Target, an SgcJ/EcaC family oxidoreductase from Actinomycetes (possibly one domain of the full protein): MSVTTEVVADAVRAVFDELSRTWAAGDGDGFAAHFADDATVVLPGAHLPSRDAIRAGMTAAFAGPLKGTSRSHQVLSARALGTDAAVVVTDSRTEFAGSPGPAEWATWVFTRRDDRWLVAAYHGCPQASA
Starting binder, a nanobody: QVQLQESGGGLVQAGGSLRLSCAASGTISPNDIIGWYRQAPGKQREWVAGILISGSGRYADFVKGRFTISRDNAKNTVFLQMNSLKPEDTAVYYCNRGYLAFVFEQDPWGKGTQVTVSS

The predicted pose of the binder on its target:
């Protein structure tokens, strides 16, 4: 039975709110808890192959260059892929030094496990070229 | 791809100053943060300061007020001006490139540049 687009959009917005909250709190464990254990993150110059790698990296970053920053996500589209997966595109930004930073496009794959939506994959890139 | 090269370290008395340079080969993205890190013997590498292409700088609490990070876009170089140096600042200093969304140690670390502050 398919999950409707509206239900998926509401569920993933709740996850993005939690990702933003844990980021602002500098909470690497709480942030990583929204990722599947085998989740991947791909960025320019980085490939993180697991939730443990994500937890370790974000914990270090929140103690360093990301300390005191916040990050926001605006859902541009969200669609169900059957009952237990979704693909989501966001406009995402990190506030740095009191100002919004450069924008990213990001594609997220979500999986539903035990009525929880978890990030299975993230791929982000700059919206603007240098 | 971007390669970063550290320079400017040396031996200095407590209270003295040094200026470190991080020369980049290749294009730095607006979403990149160039960071200075340091590692003293037997300790973990720790973040010191970071700067965006826009020129906004951030500092670890322990160095704020003594160090200034800056950028010369024409030379594609990031600087760390270190004033009022203390023996505790003795370490190998490294620069590296992170990405704002998930800032990690992404590239192989360079050789770094040694800073030694004598009493």
């Amino acid at each position: 039975m398919s999950v409707t687009t509206e239900v998926v959009a509401d569920a993933v917005r709740a996850v993005f709110d939690e990702l933003s909250r844990t980021w602002a709190a500098g909470d690497g464990d709480g942030f990583a808890a929204h990722f599947a254990d085998d989740a991947t993150v791909v960025l320019p110059g980085a490939h993180l192959p697991s939730r443990d790698a994500i937890r370790a990296g974000m914990t270090a970053a929140f103690a360093g260059p990301l300390k005191g920053t916040s990050r926001s996500h605006q859902v541009l589209s969200a669609r169900a892929l059957g009952t237990d997966a979704a693909v989501v595109v966001t406009d995402s930004r990190t506030e740095f030094a009191g100002s919004p930073g450069p924008a990213e496009w990001a594609t997220w794959v979500f999986t539903r496990r035990d009525d929880r939506w978890l990030v299975a994959a993230y791929h982000g890139c700059p919206q603007a070229s240098a | 791809q971007v390669q970063l090269q550290e320079s400017g370290g040396g031996l200095v008395q407590a209270g003295g100053s040094l200026r470190l340079s991080c020369a980049a080969s290749g294009t730095i993205s607006p979403n990149d943060i160039i960071g200075w890190y340091r590692q003293a013997p037997g300790k973990q590498r720790e973040w010191v300061a970071g700067i965006l292409i826009s020129g906004s700088g951030r500092y670890a609490d322990f160095v704020k007020g003594r160090f200034t990070i800056s950028r010369d876009n024409a030379k594609n170089t990031v600087f760390l001006q270190m004033n009022s140096l203390k023996p505790e600042d003795t370490a190998v200093y490294y620069c590296n490139r992170g990405y704002l969304a998930f800032v990690f140690e992404q590239d192989p670390w360079g050789k770094g540049t040694q800073v030694t502050v004598s009493s």

Numbering runs sequentially along each chain, not by an antibody scheme. All structures and effects here are computed, not measured: each effect rests on how a structure prediction model judges the interface.

The site on the target is mostly greasy, with a few polar spots. In the starting model, the binder's F102, in CDR3, fills a pocket lined by the target's F31, F35, V41, L43, M58 and Y122. Nearby, binder F104 rests on the target's L48, G57 and M58, and binder Y99 reaches the target's L43, P44 and P126 and hydrogen-bonds to its E104. On another side, the binder's I33, L52, R58 and L100 gather around the target's F96. The side chain of R58 also hydrogen-bonds to the backbone of the target's K67, whose own side chain forms a salt bridge with binder D61. Each mutant below changes the template, meaning the best design so far.

What happens if the template takes S29V and P30M in CDR1, R58V in CDR2 and Y99I in CDR3? S29 only grazes the target's P126 and A130, and P30 rests on A130. R58 and Y99 make the hydrogen bonds just described.

Result: the mutant is predicted to diminish binding greatly, and the template stays. The model finds no placement it trusts, so there are no new contacts to read. One likely cost is R58V, since valine's side chain cannot hydrogen-bond to the target's backbone as arginine's does.

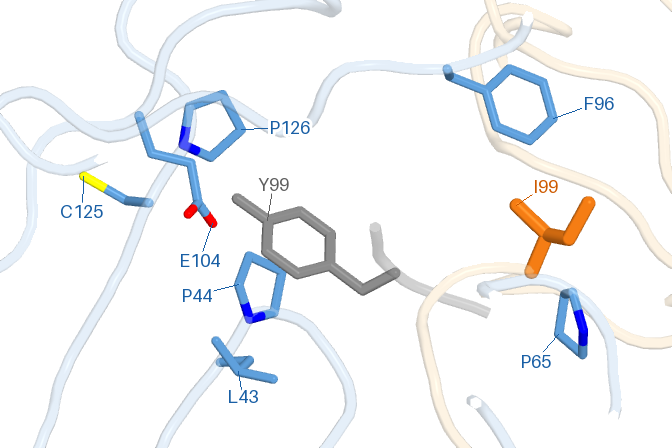
Y99I laid onto the earlier design's pose, near the target's L43, P44, E104 and P126, with the old side chain gray, the new one orange and the target blue. These views use one predicted model apiece and draw its polar contacts as dashes; the discussion ignores those that don't recur across predictions.

Can the same template accept I28V and N31S in CDR1 with Y99K and A101L in CDR3? I28 brushes the target's A130, N31 sits against P102 and P126, and Y99 bonds to E104. A101 lies lightly among the target's W23, L43, M58, R71, E104 and Y122.

Result: predicted affinity falls steeply, and the template is kept. Once more the binder has no reliable placement. Leucine is much larger than alanine, so A101L may crowd a tight spot, though the swaps were not separated.

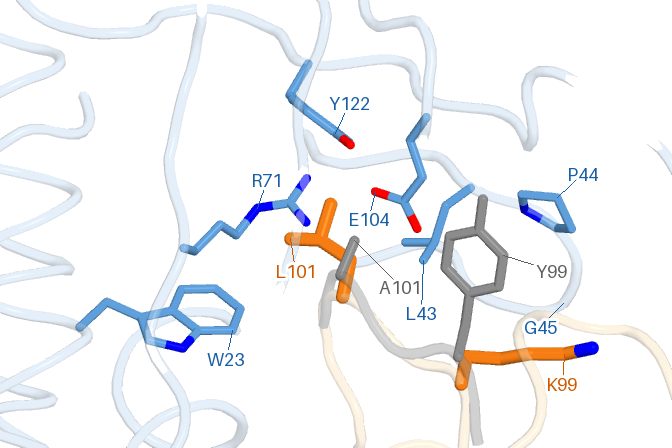
A101L and Y99K beside the target's W23, L43, R71, E104 and Y122.

What if two CDR3 side chains are cut back, with Y99A and V103G? Y99 covers the target's L43, P44, E104 and P126 and bonds to E104, while V103 leans on P65 and L66.

Result: this mutant is predicted to strengthen binding, and both swaps enter the template. A99 keeps only L43, and G103 just skims A61 and L66. Elsewhere, binder N31 now hydrogen-bonds to the target's E104, and R58 adds a bond to the backbone of P65. Perhaps the loss of tyrosine is tolerable because E104 still has a polar partner. The pair was tried together, so neither swap can claim the gain.

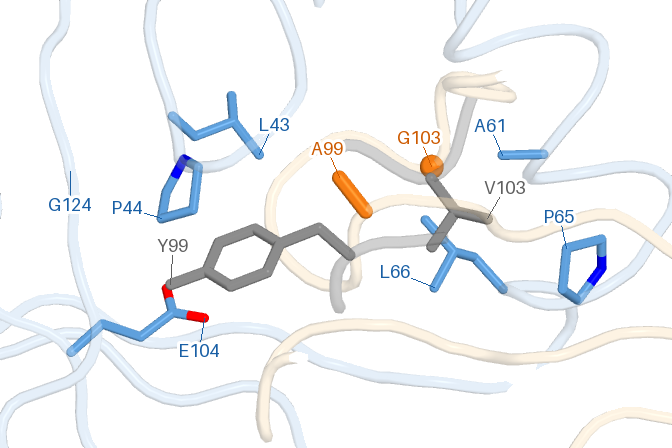
Y99A and V103G near the target's L43, P44, P65, L66 and E104.

How does the new template respond to R58S in CDR2 together with R97K, L100I and G103L in CDR3? R58 bonds to the backbone of the target's P65 and K67 and lies along T69, F96 and A97. L100 touches T94, F96 and P102, R97 has no steady partner, and G103 has only faint contacts.

Result: the combination is expected to hurt binding badly, so the template does not change. The binder shifts on the target. S58 keeps F96 but neither backbone bond, I100 only skims L66, L103 meets P65, and N31 loses E104. Serine is short and uncharged, which probably makes it a poor stand-in for arginine.

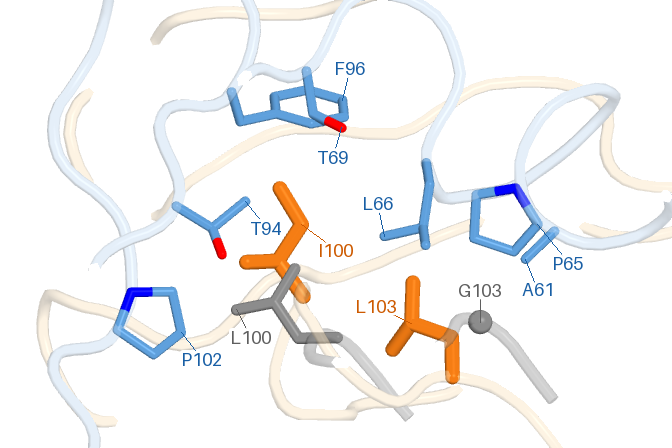
L100I and G103L near the target's P65, L66, T94, F96 and P102.

Would larger or more polar side chains help, with I33F in CDR1, S56Y in CDR2, and A101M and F104Y in CDR3? I33 rests on the target's F96, which S56 grazes along with A97. A101 lightly meets W23, R71, E104 and Y122, and F104 covers L48.

Result: binding is predicted to weaken severely, and the template holds. No dependable pose emerges. F104Y may contribute, because it brings a polar hydroxyl to a greasy neighbor, L48.

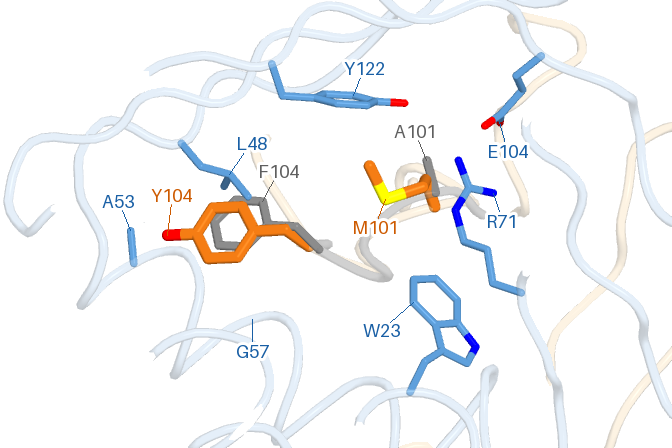
A101M and F104Y beside the target's W23, L48, R71, E104 and Y122.

What do subtler swaps do, with I33L in CDR1 and A99N, L100I and A101S in CDR3? I33 lies on the target's F96, A99 on L43, and L100 on T94, F96 and P102, while A101 makes only light contact around E104.

Result: predicted affinity rises, and all four swaps join the template. L33 and N99 keep their predecessors' contacts. I100 gives up P102, but its backbone now hydrogen-bonds to T94. S101 gains a hydrogen bond to the target's E104, and F102 reaches L43. A small polar residue facing an acidic one is a plausible source of the gain, though the other swaps may share in it.

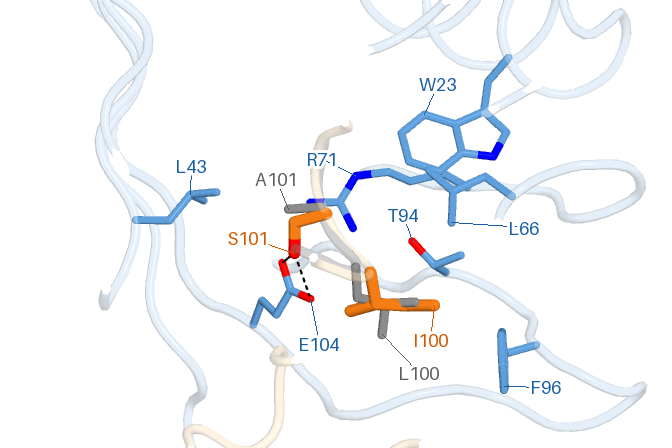
L100I and A101S near the target's L43, T94, F96 and E104.

Does the template tolerate G50Y in CDR2 along with N99T, G103S and F104R in CDR3? G50 just reaches the target's F96, N99 sits on L43, G103 skims several residues including L48 and L66, and F104 rests on A46 and L48.

Result: the mutant is expected to hurt binding a great deal, and the template remains. The model cannot settle the complex. F104R puts a positive charge where the target offers the greasy A46 and L48, a likely mismatch.

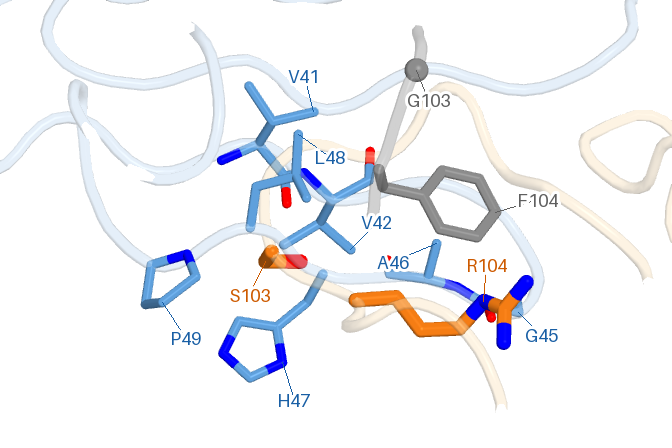
F104R and G103S laid onto the earlier design's pose, near the target's V41, A46 and L48.

What if P30L in CDR1 and G57F in CDR2 join S101H and F102Y in CDR3? P30 touches the target's P126 and A130, G57 grazes F96, and S101 bonds to E104. F102 fills the pocket of F31, F35, V41, L43, L48, M58 and Y122.

Result: a large drop in binding is predicted, and the template is unchanged. Y102 keeps L43, M58 and Y122 and adds W23, but loses the rest of the pocket. H101 hydrogen-bonds to the target's R71 and to the backbone of P102 instead of to E104. Tyrosine's hydroxyl probably suits this greasy pocket less well than plain phenylalanine.

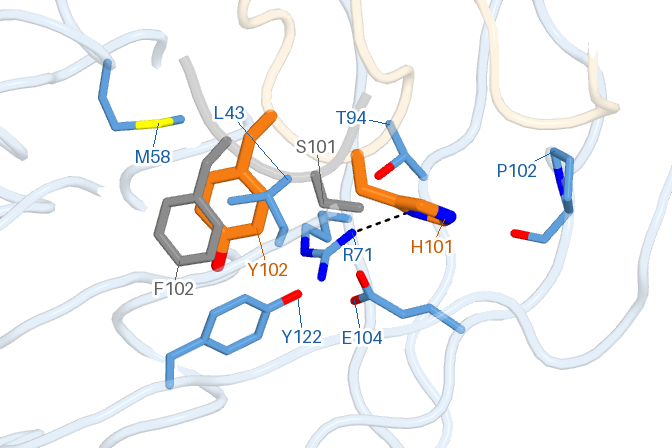
F102Y and S101H near the target's L43, M58, R71, E104 and Y122.

Can tyrosine serve at several places at once, with L33Y in CDR1, R58Y in CDR2 and F104Y in CDR3, plus R97N? L33 rests on the target's F96, and R58 holds the backbones of P65 and K67. R97 bonds to the backbone of G45, and F104 covers A46 and L48.

Result: the mutant is predicted to weaken binding, and the template stands. Y33 moves to P65 and L66, Y58 keeps the bond to P65 but not the one to K67, N97 loses G45, and Y104 holds its old neighbors. Uncharged tyrosine seems only a partial substitute for arginine at 58.

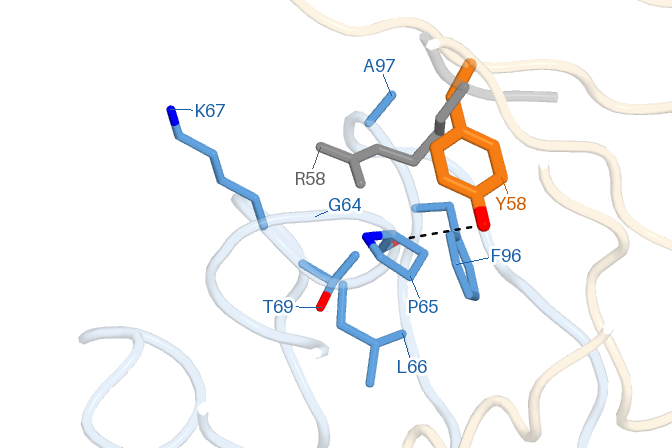
R58Y near the target's P65, L66, K67, T69 and F96.

How much depends on the aromatic ring at 102, if F102P arrives with R58Y in CDR2 and F104L and E105L in CDR3? F102 occupies the greasy pocket, R58 bonds to the backbones of P65 and K67, F104 lies on A46 and L48, and E105 has no steady partner.

Result: predicted affinity falls sharply, and the template is retained. P102 touches only L43, Y58 makes neither backbone bond, L104 adds G57 to its contacts, and L105 finds nothing. Proline is smaller and has no aromatic ring, so it probably leaves the pocket poorly filled.

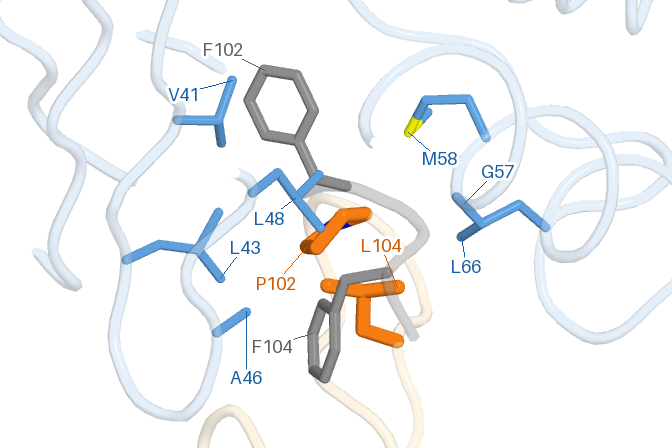
F102P and F104L near the target's V41, L43, A46, L48 and M58.

What follows when G50L, S56D and G57E change CDR2 and N99F changes CDR3? The three CDR2 residues barely reach the target's F96, and N99 rests on L43.

Result: binding is predicted to suffer heavily, and the template goes on as before. F99 now covers L43, P44, E104 and P126, and D56 hydrogen-bonds to the target's S99, while E57 finds no steady partner. These added contacts do not explain the loss. One possible cost is the negative charge that S56D brings close to greasy F96.

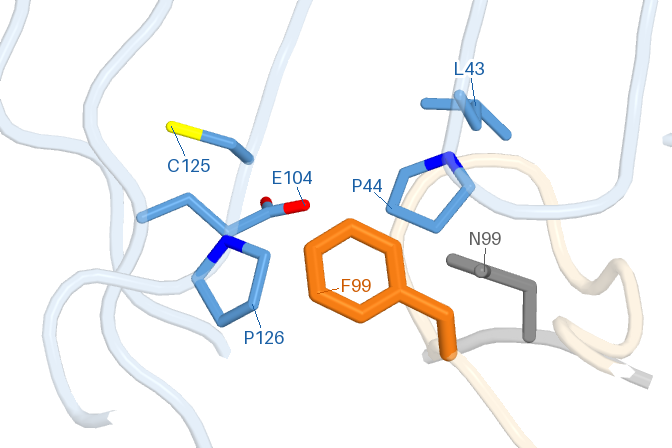
N99F beside the target's L43, P44, E104 and P126.

Could a flexible greasy chain do the work of the ring, with F102M and F104Y in CDR3 alongside S56W and R58Y in CDR2? F102 fills its pocket, F104 covers A46 and L48, S56 grazes F96, and R58 bonds to the backbones of P65 and K67.

Result: this mutant is expected to hurt binding, and the template keeps its place. M102 holds F31, V41 and M58 but loses F35, L43, L48 and Y122. W56 meets S99, Y58 keeps only the P65 bond, and Y104 adds L43. Methionine is greasy but not aromatic, and probably fills the pocket less fully.

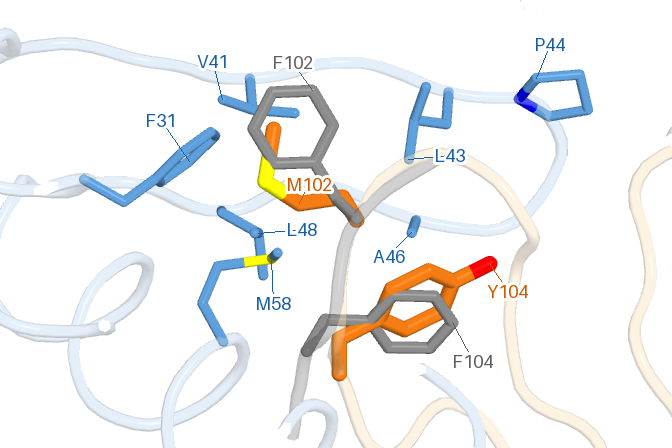
F102M and F104Y near the target's F31, V41, L43, A46, L48 and M58.

What if CDR1 turns greasier, with S29A, N31F and L33F, while CDR3 takes F104L? S29 brushes the target's P44 and A130, N31 bonds to E104 and sits against P126, L33 rests on F96, and F104 lies on A46 and L48.

Result: predicted binding drops by a large margin, and the template survives. F31 covers P102, E104 and P126 but has no hydrogen bond, F33 moves to P65, A29 loses touch, and L104 keeps its neighbors. Phenylalanine's side chain cannot replace asparagine's polar link to E104, which is a likely cost.

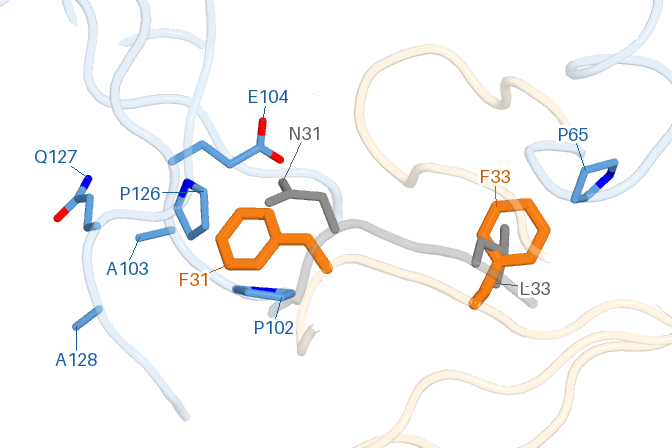
N31F and L33F near the target's P65, P102, E104 and P126.

Will the pocket accept a charge, if F102R comes with D32Y and L33V in CDR1 and R58P in CDR2? F102 sits in the greasy pocket, D32 grazes the target's P44, L33 rests on F96, and R58 bonds to the backbones of P65 and K67.

Result: the mutant is predicted to diminish binding strongly, and the template is untouched. No trustworthy pose results. Arginine's charge is probably out of place in so greasy a pocket, although R58P may also do harm.

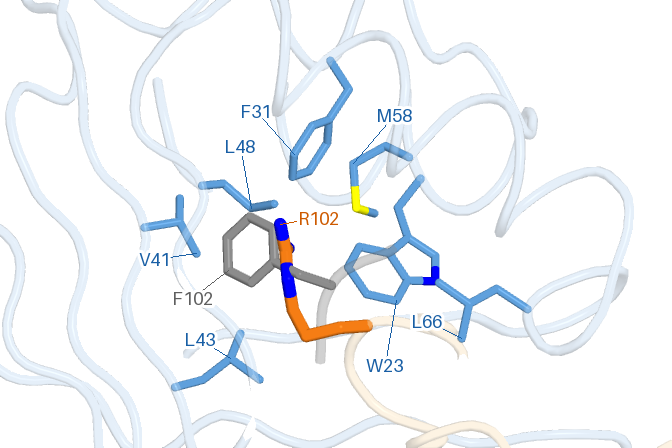
F102R near the target's F31, V41, L43, L48 and M58.

What do S56I in CDR2 and G98L, F104A and E105L in CDR3 do together? S56 grazes the target's F96, F104 covers A46 and L48, and neither G98 nor E105 has a steady partner.

Result: the combination is predicted to boost binding, and all four swaps are carried forward. I56 now rests on F96 and L98 on P65, A104 only skims L43, A46 and L48, and L105 touches nothing steadily. F102 adds I54, while I100 gains L66 but loses its backbone bond to T94. New greasy contacts at F96 and P65 may explain the gain, but the swaps were not tested apart.

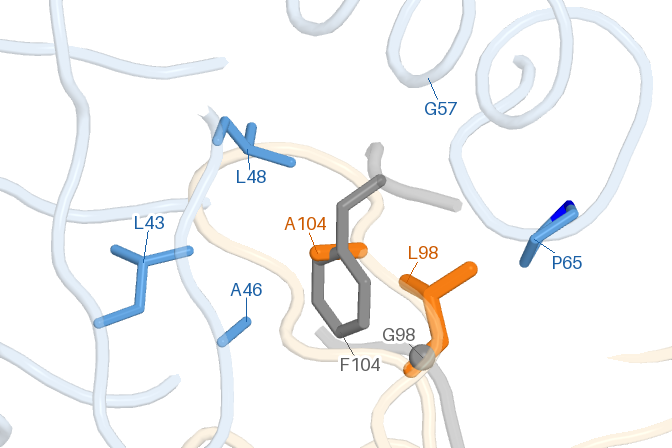
F104A and G98L near the target's L43, A46, L48 and P65.

Does more bulk suit this template, with I56Y in CDR2 and I100F, S101V and A104M in CDR3? I56 rests on the target's F96, I100 on L66, T94, F96 and P102, S101 bonds to E104, and A104 makes only light contact.

Result: predicted affinity falls, and the template is not replaced. Y56 hydrogen-bonds to the backbone of F96, F100 loses L66, and M104 settles on A46 and L48. V101 meets L43, R71 and Y122 but gives up the bond to E104. Valine's side chain cannot hydrogen-bond, which probably counts against it here.

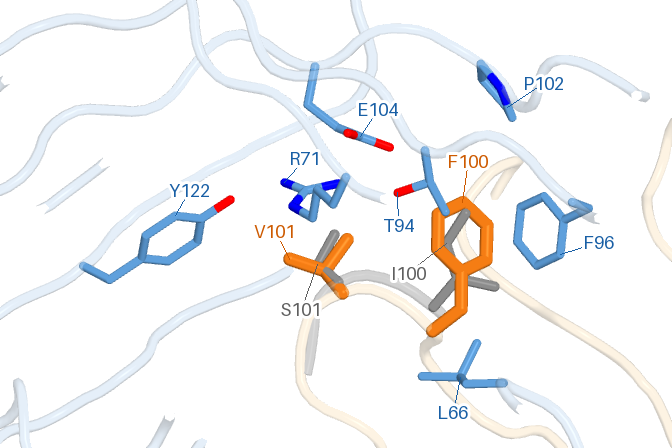
I100F and S101V near the target's L66, T94, F96, E104 and Y122.

And if the ring at 102 is removed altogether, with F102G, A104G and Q106L in CDR3 and P30F in CDR1? F102 fills the pocket, now including I54, P30 rests on P126, and A104 and Q106 touch the target lightly.

Result: the mutant is expected to weaken binding, and the template remains in place. G102 only skims W23, L43 and M58. F30 spreads over P102, P126, A128, S129 and A130, and L106 reaches A46, but N31 loses E104. Glycine has no side chain with which to fill the pocket, so new contacts elsewhere probably do not make up for it.

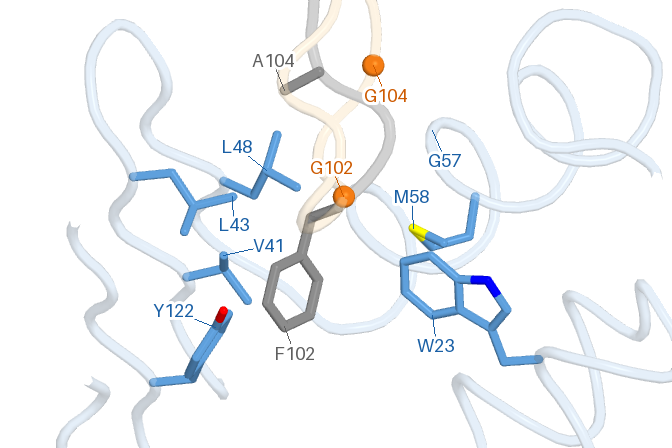
F102G and A104G near the target's V41, L43, L48, M58 and Y122.

The best design is therefore the template that came out of the mutant with S56I, G98L, F104A and E105L. It also carries I33L, Y99N, L100I, A101S and V103G, and it is predicted to bind far better than the start. Whether it binds in reality is unknown.

Final binder: QVQLQESGGGLVQAGGSLRLSCAASGTISPNDLIGWYRQAPGKQREWVAGILISGIGRYADFVKGRFTISRDNAKNTVFLQMNSLKPEDTAVYYCNRLNISFGALQDPWGKGTQVTVSS

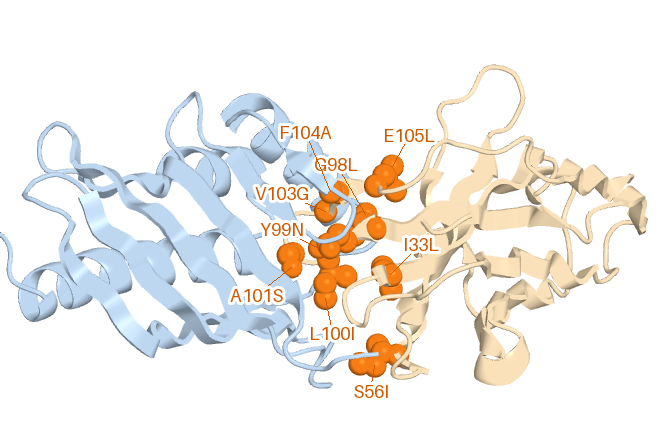
The whole final complex, with the target pale blue, the binder pale orange and the side chains that differ from the start shown as orange spheres.

What does this target want from a binder? The predictions favor a phenylalanine at binder position 102, set in the pocket of F31, F35, V41, L43, L48, I54 and Y122. Tyrosine, proline, methionine, arginine and glycine all came in losing mutants, though never alone. They also favor arginine at 58, which bonds to the backbones of P65 and K67; every mutant that replaced it lost, again with other swaps present. D61, which pairs with the target's K67, was never varied, so keeping it is only prudent.

Near the target's E104, the predictions favor small or modest polar side chains: serine at 101 and asparagine at 31. Leucine, methionine, histidine and valine at 101 all sat in losing mutants. At 99, asparagine beside L43 is in the best design, while isoleucine, lysine, threonine and phenylalanine fared poorly in their combinations.

Around F96 and P65, greasy side chains of moderate size look suitable: leucine at 33 and 98, and isoleucine at 56 and 100. The case for isoleucine at 100 is weaker, since it appeared in both a losing and a winning mutant. Aromatic residues at 33, 56 and 100 came only with losses, as did aspartate at 56. Glycine at 103 and alanine at 104 belong to the best design, and larger replacements there did not help. At 105, leucine went both ways and touches nothing steadily, so its value is unclear.

Above all, the predictions advise against putting charge into the greasy pocket, giving up the polar links to E104 and the K67 backbone, or judging a swap by added contact alone. Several losing mutants touched more of the target at the changed position and were still predicted to bind less well.